A nanobody against a charged helical surface of YhjQ

A protein surface rich in glutamate and lysine is already well served by water, and a binder must compensate for the hydration it displaces. The cysteine-rich protein YhjQ poses this problem at a largely helical site, where charges of both signs lie beside a few nonpolar side chains. A ranked series of nanobody variants probes that site, each round applying one or more swaps to the incumbent, the best design so far. All structures and outcomes come from computation, and none has been measured experimentally.

The target sequence is: MAHEQHQQLLKTLHECMEACNHCFDACLEEEDVKMMAECIRLDRECADMCAYLEQAITRNSPFVKELAGVCAAICEACGNECQKHNHVHCQKCAEACFECAMACKAAA

The starting nanobody sequence is: QLQLVESGGGLVQAGGSMRLSCAASGTVFLPMVGWHRQAPGKQRELVAKIIYEYIYYDDSVKGRFTISRDNTKNTVYLQMNSLKVEDTAVYYCAARLSAHSDTLYWGQGTQVTVSS

Predicted complex (target, then binder):
Amino acid sequence: MAHEQHQQLLKTLHECMEACNHCFDACLEEEDVKMMAECIRLDRECADMCAYLEQAITRNSPFVKELAGVCAAICEACGNECQKHNHVHCQKCAEACFECAMACKAAA
Amino acid sequence: QLQLVESGGGLVQAGGSMRLSCAASGTVFLPMVGWHRQAPGKQRELVAKIIYEYIYYDDSVKGRFTISRDNTKNTVYLQMNSLKVEDTAVYYCAARLSAHSDTLYWGQGTQVTVSS
Repeated sequence: MAHEQHQQLLKTLHECMEACNHCFDACLEEEDVKMMAECIRLDRECADMCAYLEQAITRNSPFVKELAGVCAAICEACGNECQKHNHVHCQKCAEACFECAMACKAAA
Repeated sequence: QLQLVESGGGLVQAGGSMRLSCAASGTVFLPMVGWHRQAPGKQRELVAKIIYEYIYYDDSVKGRFTISRDNTKNTVYLQMNSLKVEDTAVYYCAARLSAHSDTLYWGQGTQVTVSS
């Protein structure tokens, strides 16, 4: 297949979406939900963007490079916020977000 | 199995500097490596972490500590400047091989003691 770079990016996007959705749900179960509010907002943004970019890639959208740039920025913001919280789900989400941001930068 | 070995700890006076090293076994690239510390009677806390090109510092060490790595030596460093008595702890190196792994590898730790 001549699309190995796209296949790896698609896998990374999917896994980041999963990590962000999981973190979103886990943050809502924390006792101090107000402390988690920015993490929750960014998890939503990041998961939605990763899912959208995955779809755009599989449709051969002419805007994949521009979308990847936005996805990288959102993943960076989500990773930076989630890193602030000691919860395991936040730390794993931050790691997935930064891995995804790197992959998106390479595609942008 | 990945093995992490810390070195460089010891006794230092407040205001001084110290550099910790963490050597990783093998030639495996470590995308996610960091330093944690555990002070007496406290829980282990994240100090600094590298995730690919992204670097995080806990607020208590920003501007004083610098994390870096040398991928050719499979070694992660923590340069600690302007040390305070509150920095006294056992410092642990930790690494994860991928964001999807539940396994976090830990070193055995190195003691850092900051005297007044």

Residues are numbered sequentially along each chain, without an antibody numbering scheme.

The first round changes tyrosine 54 to isoleucine in the nanobody's CDR2 loop, and the variant is expected to be a far weaker binder. The tyrosine hydrogen-bonds to target Glu76 and Lys105 and rests against Glu76, Phe98 and Met102. Isoleucine offers neither ring nor hydroxyl, which may explain why no reliable complex is predicted.

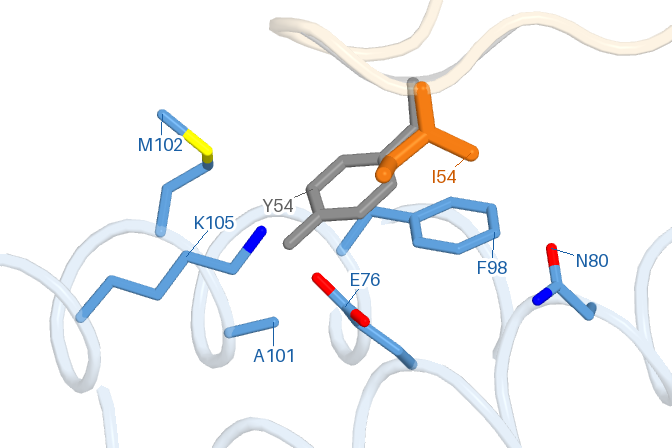
Tyrosine 54 to isoleucine, with the old side chain gray, the new one orange, and target Glu76, Asn80, Phe98, Ala101, Met102 and Lys105 blue. The close-ups each come from a single predicted structure, whose polar contacts are dashed; the text counts only contacts that most of the models share.

Swapping lysine 49 to leucine, also in CDR2, is likewise predicted to give a much weaker binder. The lysine forms a hydrogen bond with target Gln91 and a salt bridge with Glu95. A hydrocarbon side chain can supply neither, and the variant cannot be placed with confidence.

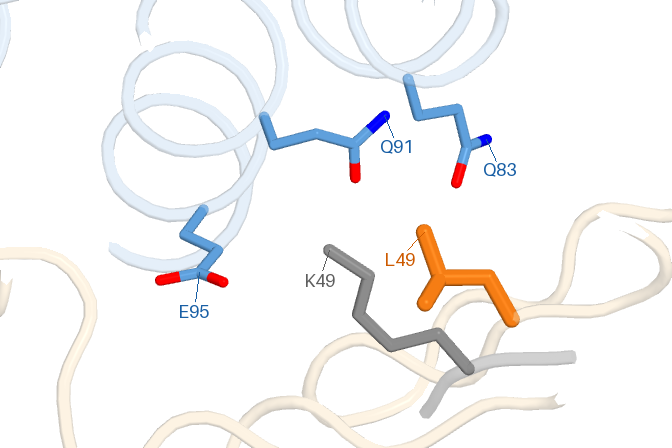
Lysine 49 to leucine, beside target Gln83, Gln91 and Glu95.

The next round combines tyrosine 52 to asparagine with tyrosine 56 to arginine, and a far weaker binder is expected. In CDR2, Tyr52 lies against target Glu99 and Met102 and hydrogen-bonds to the former, while Tyr56 leans on target Gln83. Without these rings the binding geometry becomes uncertain, though the round cannot divide the loss between them.

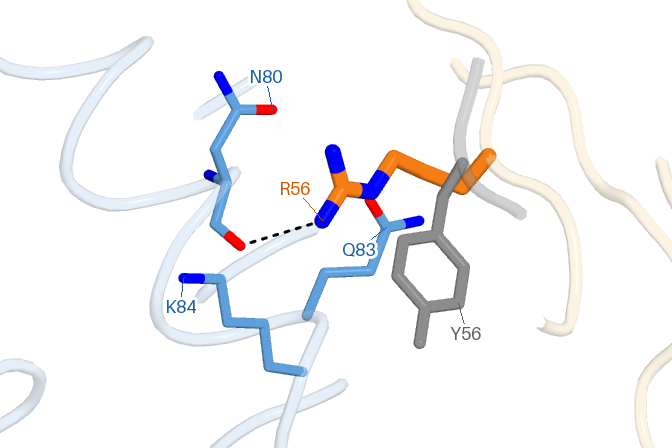
Tyrosine 56 to arginine, near target Asn80, Gln83 and Lys84.

Isoleucine 51 to leucine, paired with tyrosine 52 to asparagine, also yields a much weaker predicted binder. The nanobody's Ile51 sits against target Glu95 and Phe98. Leucine keeps the nonpolar character but moves the branch point, while asparagine removes the neighbouring ring. No dependable structure emerges to show what either does.

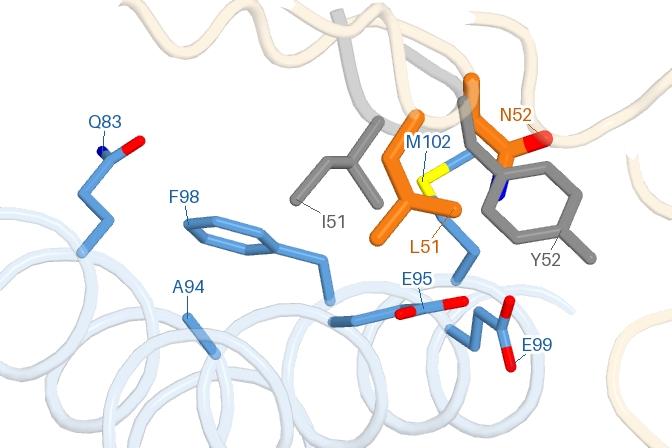
Isoleucine 51 to leucine and tyrosine 52 to asparagine, facing target Glu95, Phe98, Glu99 and Met102.

With serine 101 to aspartate in CDR3, the nanobody is expected to bind about as well as before. The serine only grazes target Lys92, and the aspartate finds no lasting partner, so the added charge appears to go unused. The starting design remains the incumbent.

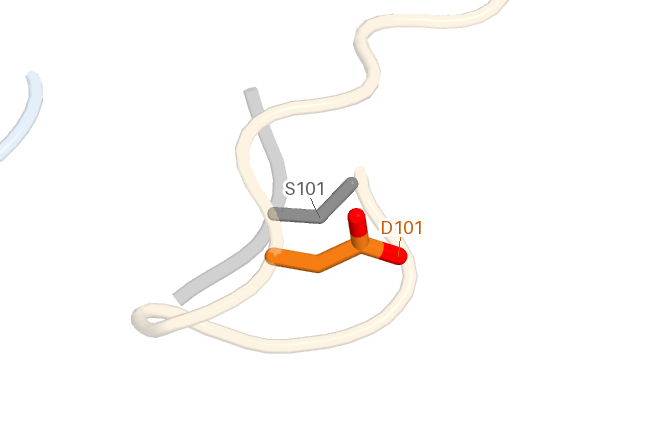
Serine 101 to aspartate, with no target residue close enough to be drawn.

Changing isoleucine 55 to proline together with alanine 99 to arginine is expected to make a stronger binder. In CDR3, Arg99 retains the alanine's contact with target Glu95 and Ala96 and adds salt bridges to target Glu15 and Glu99. In CDR2, Pro55 brushes target Gln83, whereas the isoleucine has no stable contact. Elsewhere, the nanobody's Lys49 loses its salt bridge to target Glu95, and its Arg96 and His100 stop packing against target Glu95 and Glu15, respectively. The new charge pairs plausibly outweigh these losses, although neither swap is isolated here. Both are carried forward.

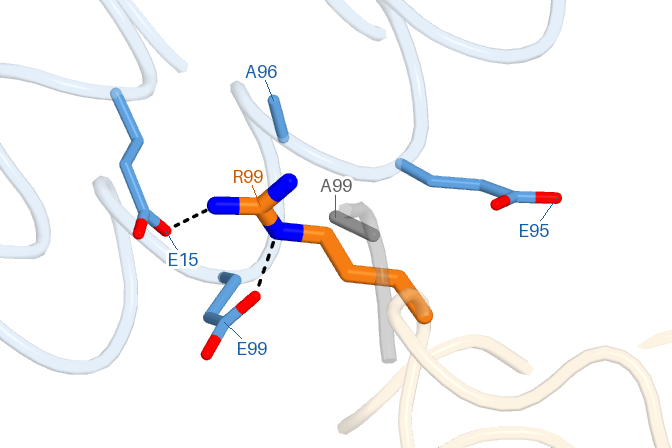
Alanine 99 to arginine, among target Glu15, Glu95, Ala96 and Glu99.

Lysine 49 to alanine with tyrosine 54 to arginine is predicted to be a far weaker binder than this new incumbent. The pair removes the lysine that meets target Gln83 and Gln91, along with the ring lying against target Phe98 and Met102. No convincing arrangement is found, and either change could be responsible.

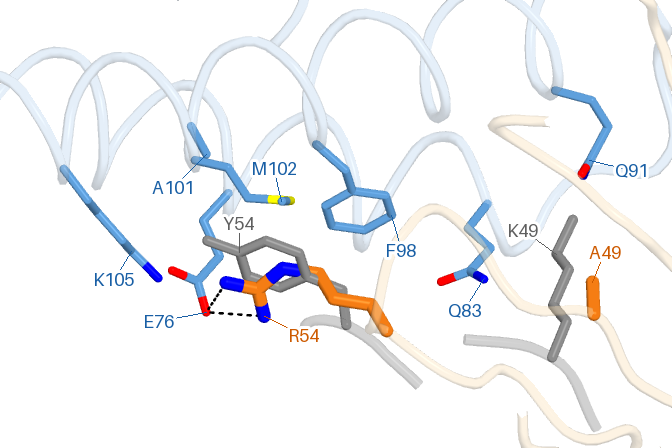
Tyrosine 54 to arginine and lysine 49 to alanine, with target Glu76, Gln83, Gln91, Phe98, Met102 and Lys105.

A round changing only isoleucine 51 to threonine gives what is expected to be a stronger binder. Threonine stays against target Phe98 but no longer touches Glu95. The backbone of nanobody Pro55 gains a hydrogen bond to target Gln83, from which nanobody Lys49 withdraws. A smaller, more polar residue may let the loop settle better beside the acidic surface. Thr51 joins the incumbent.

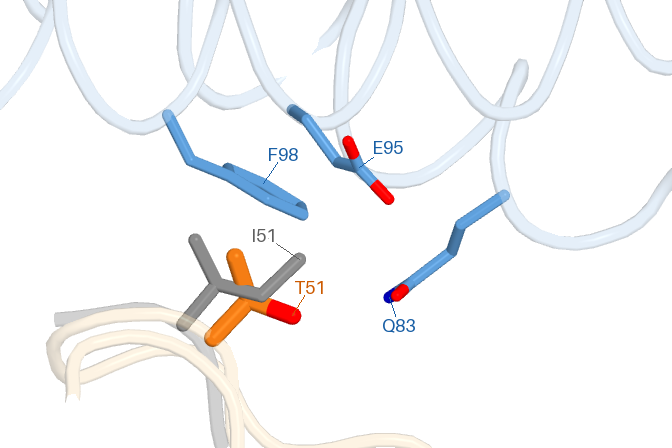
Isoleucine 51 to threonine, beside target Gln83, Glu95 and Phe98.

When tyrosine 54 to arginine accompanies arginine 99 to lysine, the expectation is a weaker binder. Arg54 forms a salt bridge with target Glu76 and touches Phe98, but it loses Met102 and brings positive charge close to Lys105. The nanobody's Lys99 preserves the bridges to target Glu15 and Glu99 without the arginine's packing. Surrounding contacts also shift, with nanobody Lys49 turning from target Gln91 to Gln83. Charge pairing seems insufficient to replace the lost fit.

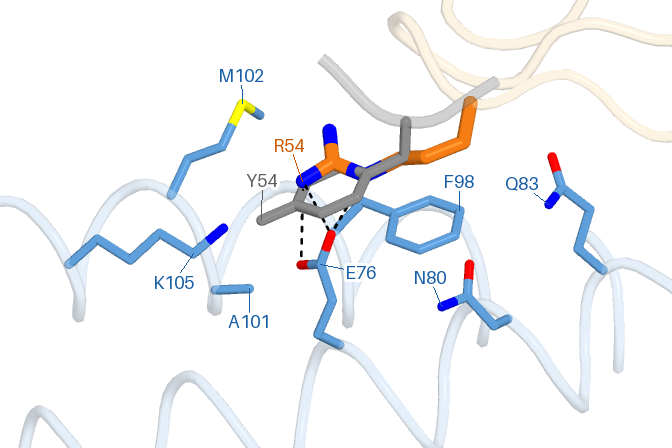
Tyrosine 54 to arginine, near target Glu76, Phe98, Met102 and Lys105.

On its own, tyrosine 52 to asparagine is expected to produce a much weaker binder. In the incumbent the ring spans target Phe98, Glu99 and Met102, whereas asparagine reaches only Met102. Nanobody Arg99 also stops packing against target Glu99. This swap could therefore account for much of the loss in the earlier pairs containing it.

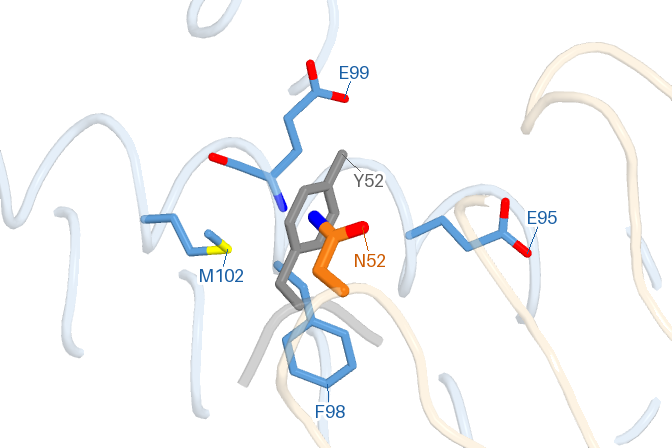
Tyrosine 52 to asparagine, facing target Glu95, Phe98, Glu99 and Met102.

In CDR1, proline 31 to phenylalanine is predicted to make a far stronger binder. Proline has no persistent contact with the target, while the phenyl ring lies against target Glu95. The ring probably covers the glutamate's methylene groups, a reminder that charged residues also offer nonpolar surface. The incumbent takes on Phe31.

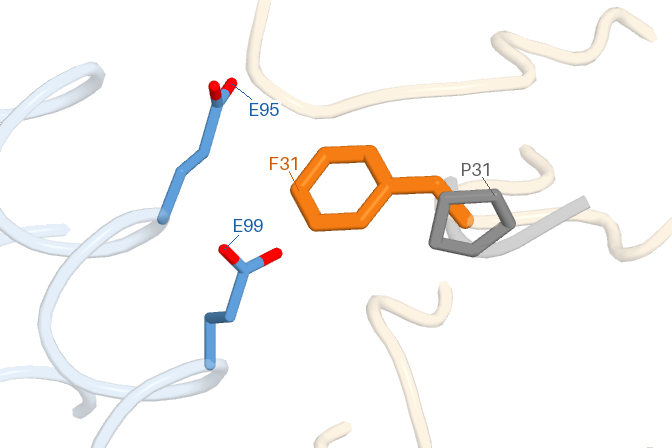
Proline 31 to phenylalanine, beside target Glu95 and Glu99.

Phenylalanine 31 to tyrosine and tyrosine 54 to methionine together give a far weaker expected binder. The first swap adds a hydroxyl to the ring on target Glu95, and the second removes the hydroxyl serving target Glu76 and Lys105. The complex is not reliably modelled. Earlier rounds cast suspicion on position 54, but Tyr31 is not tested alone.

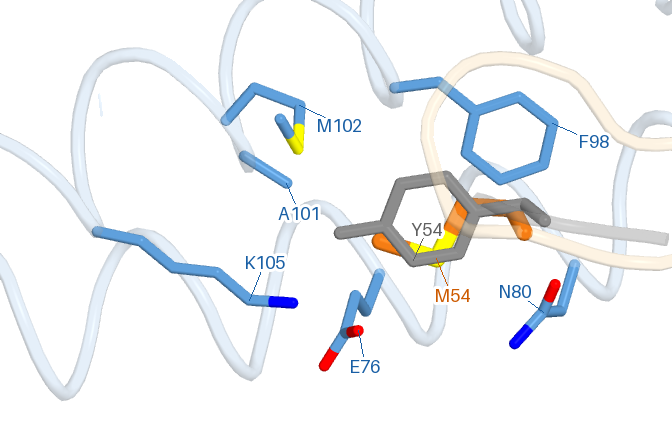
Tyrosine 54 to methionine, near target Glu76, Phe98, Met102 and Lys105.

Arginine 96 to lysine in CDR3 leaves predicted binding essentially unchanged. Either residue forms a salt bridge with target Glu95 while sitting near the like charge of target Lys92. The shape of the cation seems to matter little here, and the incumbent keeps its arginine.

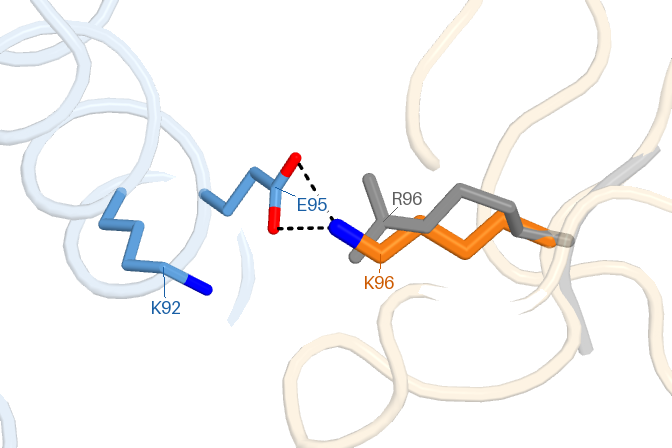
Arginine 96 to lysine, with target Lys92 and Glu95.

The following round joins threonine 51 to tyrosine with tyrosine 52 to asparagine, and the result is expected to be a much weaker binder. Tyr51 hydrogen-bonds to target Glu95 and presses against it and Phe98, but Asn52 again touches only target Met102, and nanobody Met32 loses its contact with target Glu95. A ring at position 51 apparently cannot stand in for the one at 52.

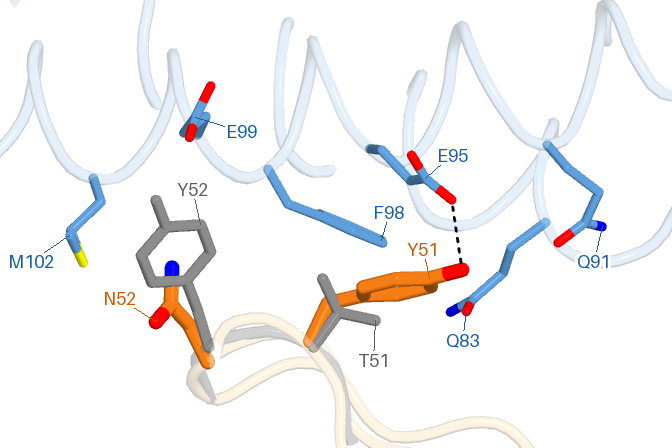
Threonine 51 to tyrosine and tyrosine 52 to asparagine, facing target Glu95, Phe98, Glu99 and Met102.

For phenylalanine 31 to lysine with histidine 100 to lysine, the prediction is a far weaker binder. Lys31 does not maintain the ring's contact with target Glu95, although nanobody Thr51 now touches that residue. In CDR3, Lys100 turns the histidine's glancing contact with target Glu15 into a salt bridge but approaches target Lys11. Loss of the ring is a likely cause, perhaps compounded by repulsion.

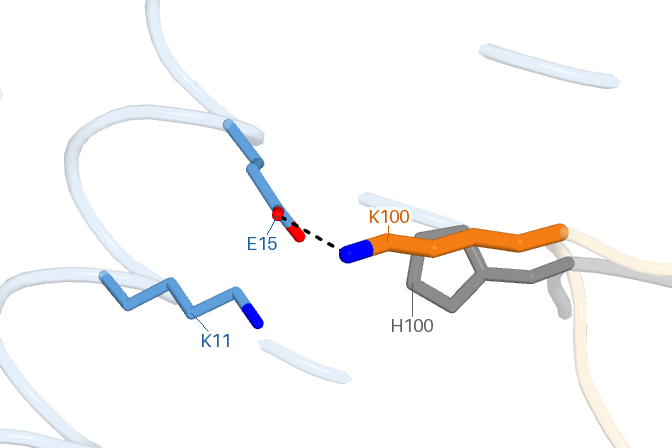
Histidine 100 to lysine, near target Lys11 and Glu15.

Tyrosine 54 to arginine, now without a companion swap, is expected to give a much weaker binder. No trustworthy complex replaces the tyrosine's fit against target Glu76, Phe98, Met102 and Lys105. A hydroxyl can both donate and accept hydrogen bonds, which may suit a place between opposite charges better than a cation does.

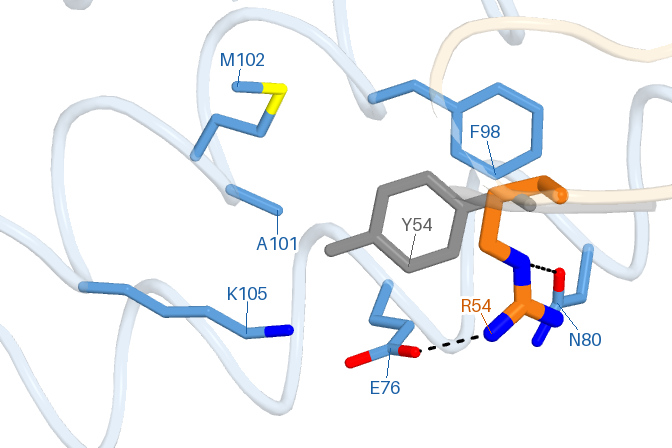
Tyrosine 54 to arginine, among target Glu76, Asn80, Phe98, Ala101, Met102 and Lys105.

Changing tyrosine 54 to threonine also leads to a far weaker predicted binder. Threonine still touches target Phe98 but loses Glu76, Met102 and Lys105. A hydroxyl alone appears inadequate without the ring that positions it and covers the nonpolar surface.

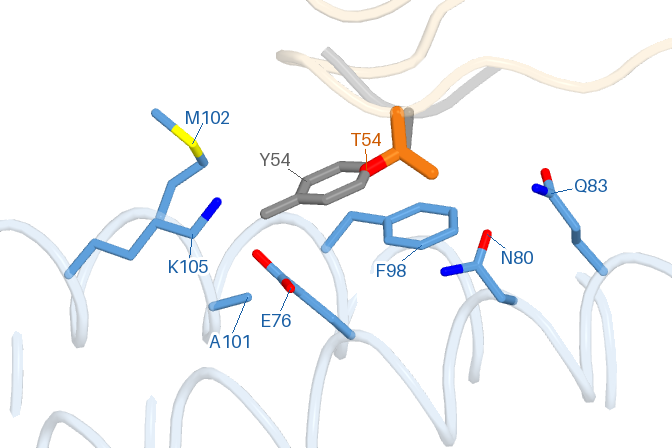
Tyrosine 54 to threonine, near target Glu76, Phe98, Met102 and Lys105.

Threonine 51 to isoleucine with serine 101 to aspartate is expected to bind about as well as the incumbent, which stays in place. Either residue at 51 contacts target Phe98, neither at 101 holds the target, and nanobody Tyr54 gains contact with target Ala101. The contacts do not clearly explain why threonine's earlier advantage is absent here.

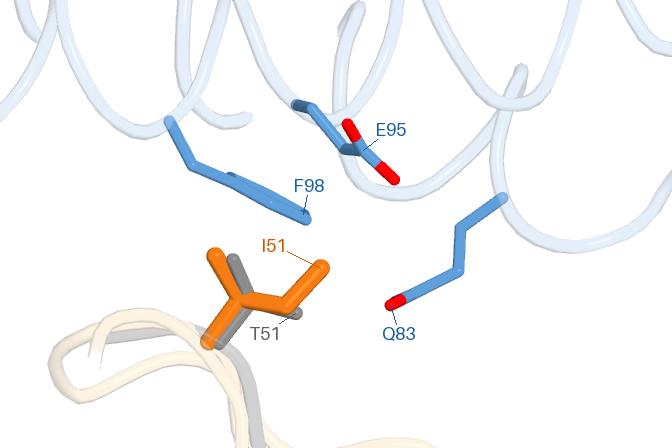
Threonine 51 to isoleucine, beside target Gln83, Glu95 and Phe98.

Swapping arginine 99 to serine is predicted to make a weaker binder. Serine hydrogen-bonds to target Glu99 but gives up the salt bridges to Glu15 and Glu99 and the packing against Glu95 and Ala96. This single swap supports a contribution from the arginine itself, probably through both reach and charge.

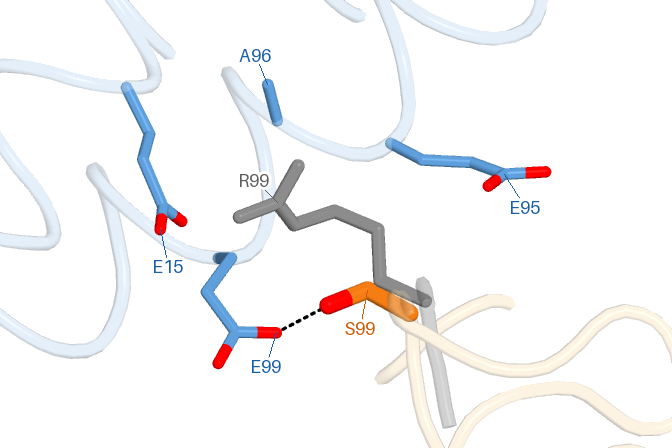
Arginine 99 to serine, among target Glu15, Glu95, Ala96 and Glu99.

The best design overall carries proline 31 to phenylalanine, isoleucine 51 to threonine, isoleucine 55 to proline and alanine 99 to arginine. Its interface is confidently modelled, and it is expected to be a far stronger binder than the starting nanobody.

Its sequence is: QLQLVESGGGLVQAGGSMRLSCAASGTVFLFMVGWHRQAPGKQRELVAKITYEYPYYDDSVKGRFTISRDNTKNTVYLQMNSLKVEDTAVYYCAARLSRHSDTLYWGQGTQVTVSS

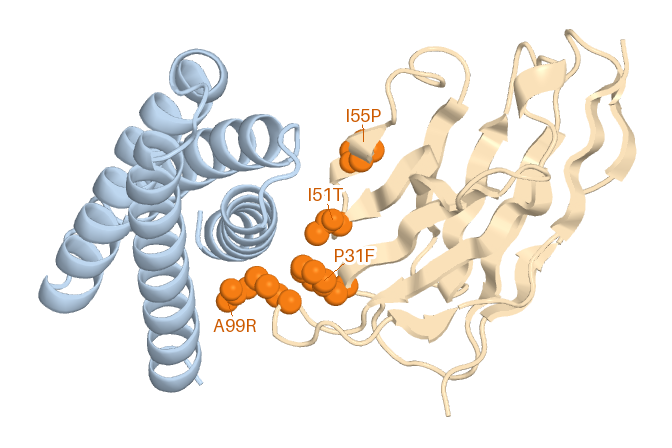
The whole final complex, with the target pale blue, the nanobody pale orange and the side chains that differ from the start as orange spheres.

The predictions favor a binder that lays aromatic rings on this helical face and surrounds them with matched charges. Tyr52 and Tyr54 of CDR2 cover target Phe98 and Met102 while hydrogen-bonding to neighbouring charged residues, and Phe31 of CDR1 joins Met32 against target Glu95. Binder position 99 does best with arginine, which spans target Glu15 and Glu99, while position 96 accepts arginine or lysine opposite target Glu95. Position 49 favors lysine, directed at target Gln91. Threonine suits position 51, with isoleucine comparable in one setting, and position 101 tolerates serine or aspartate. Pro55 is compatible with the interface, though its own contribution is unresolved. The predictions argue against replacing either central tyrosine, making position 49 nonpolar or shortening Arg99, and they give no support to trading aromatic packing for salt bridges that place a cation beside a target lysine.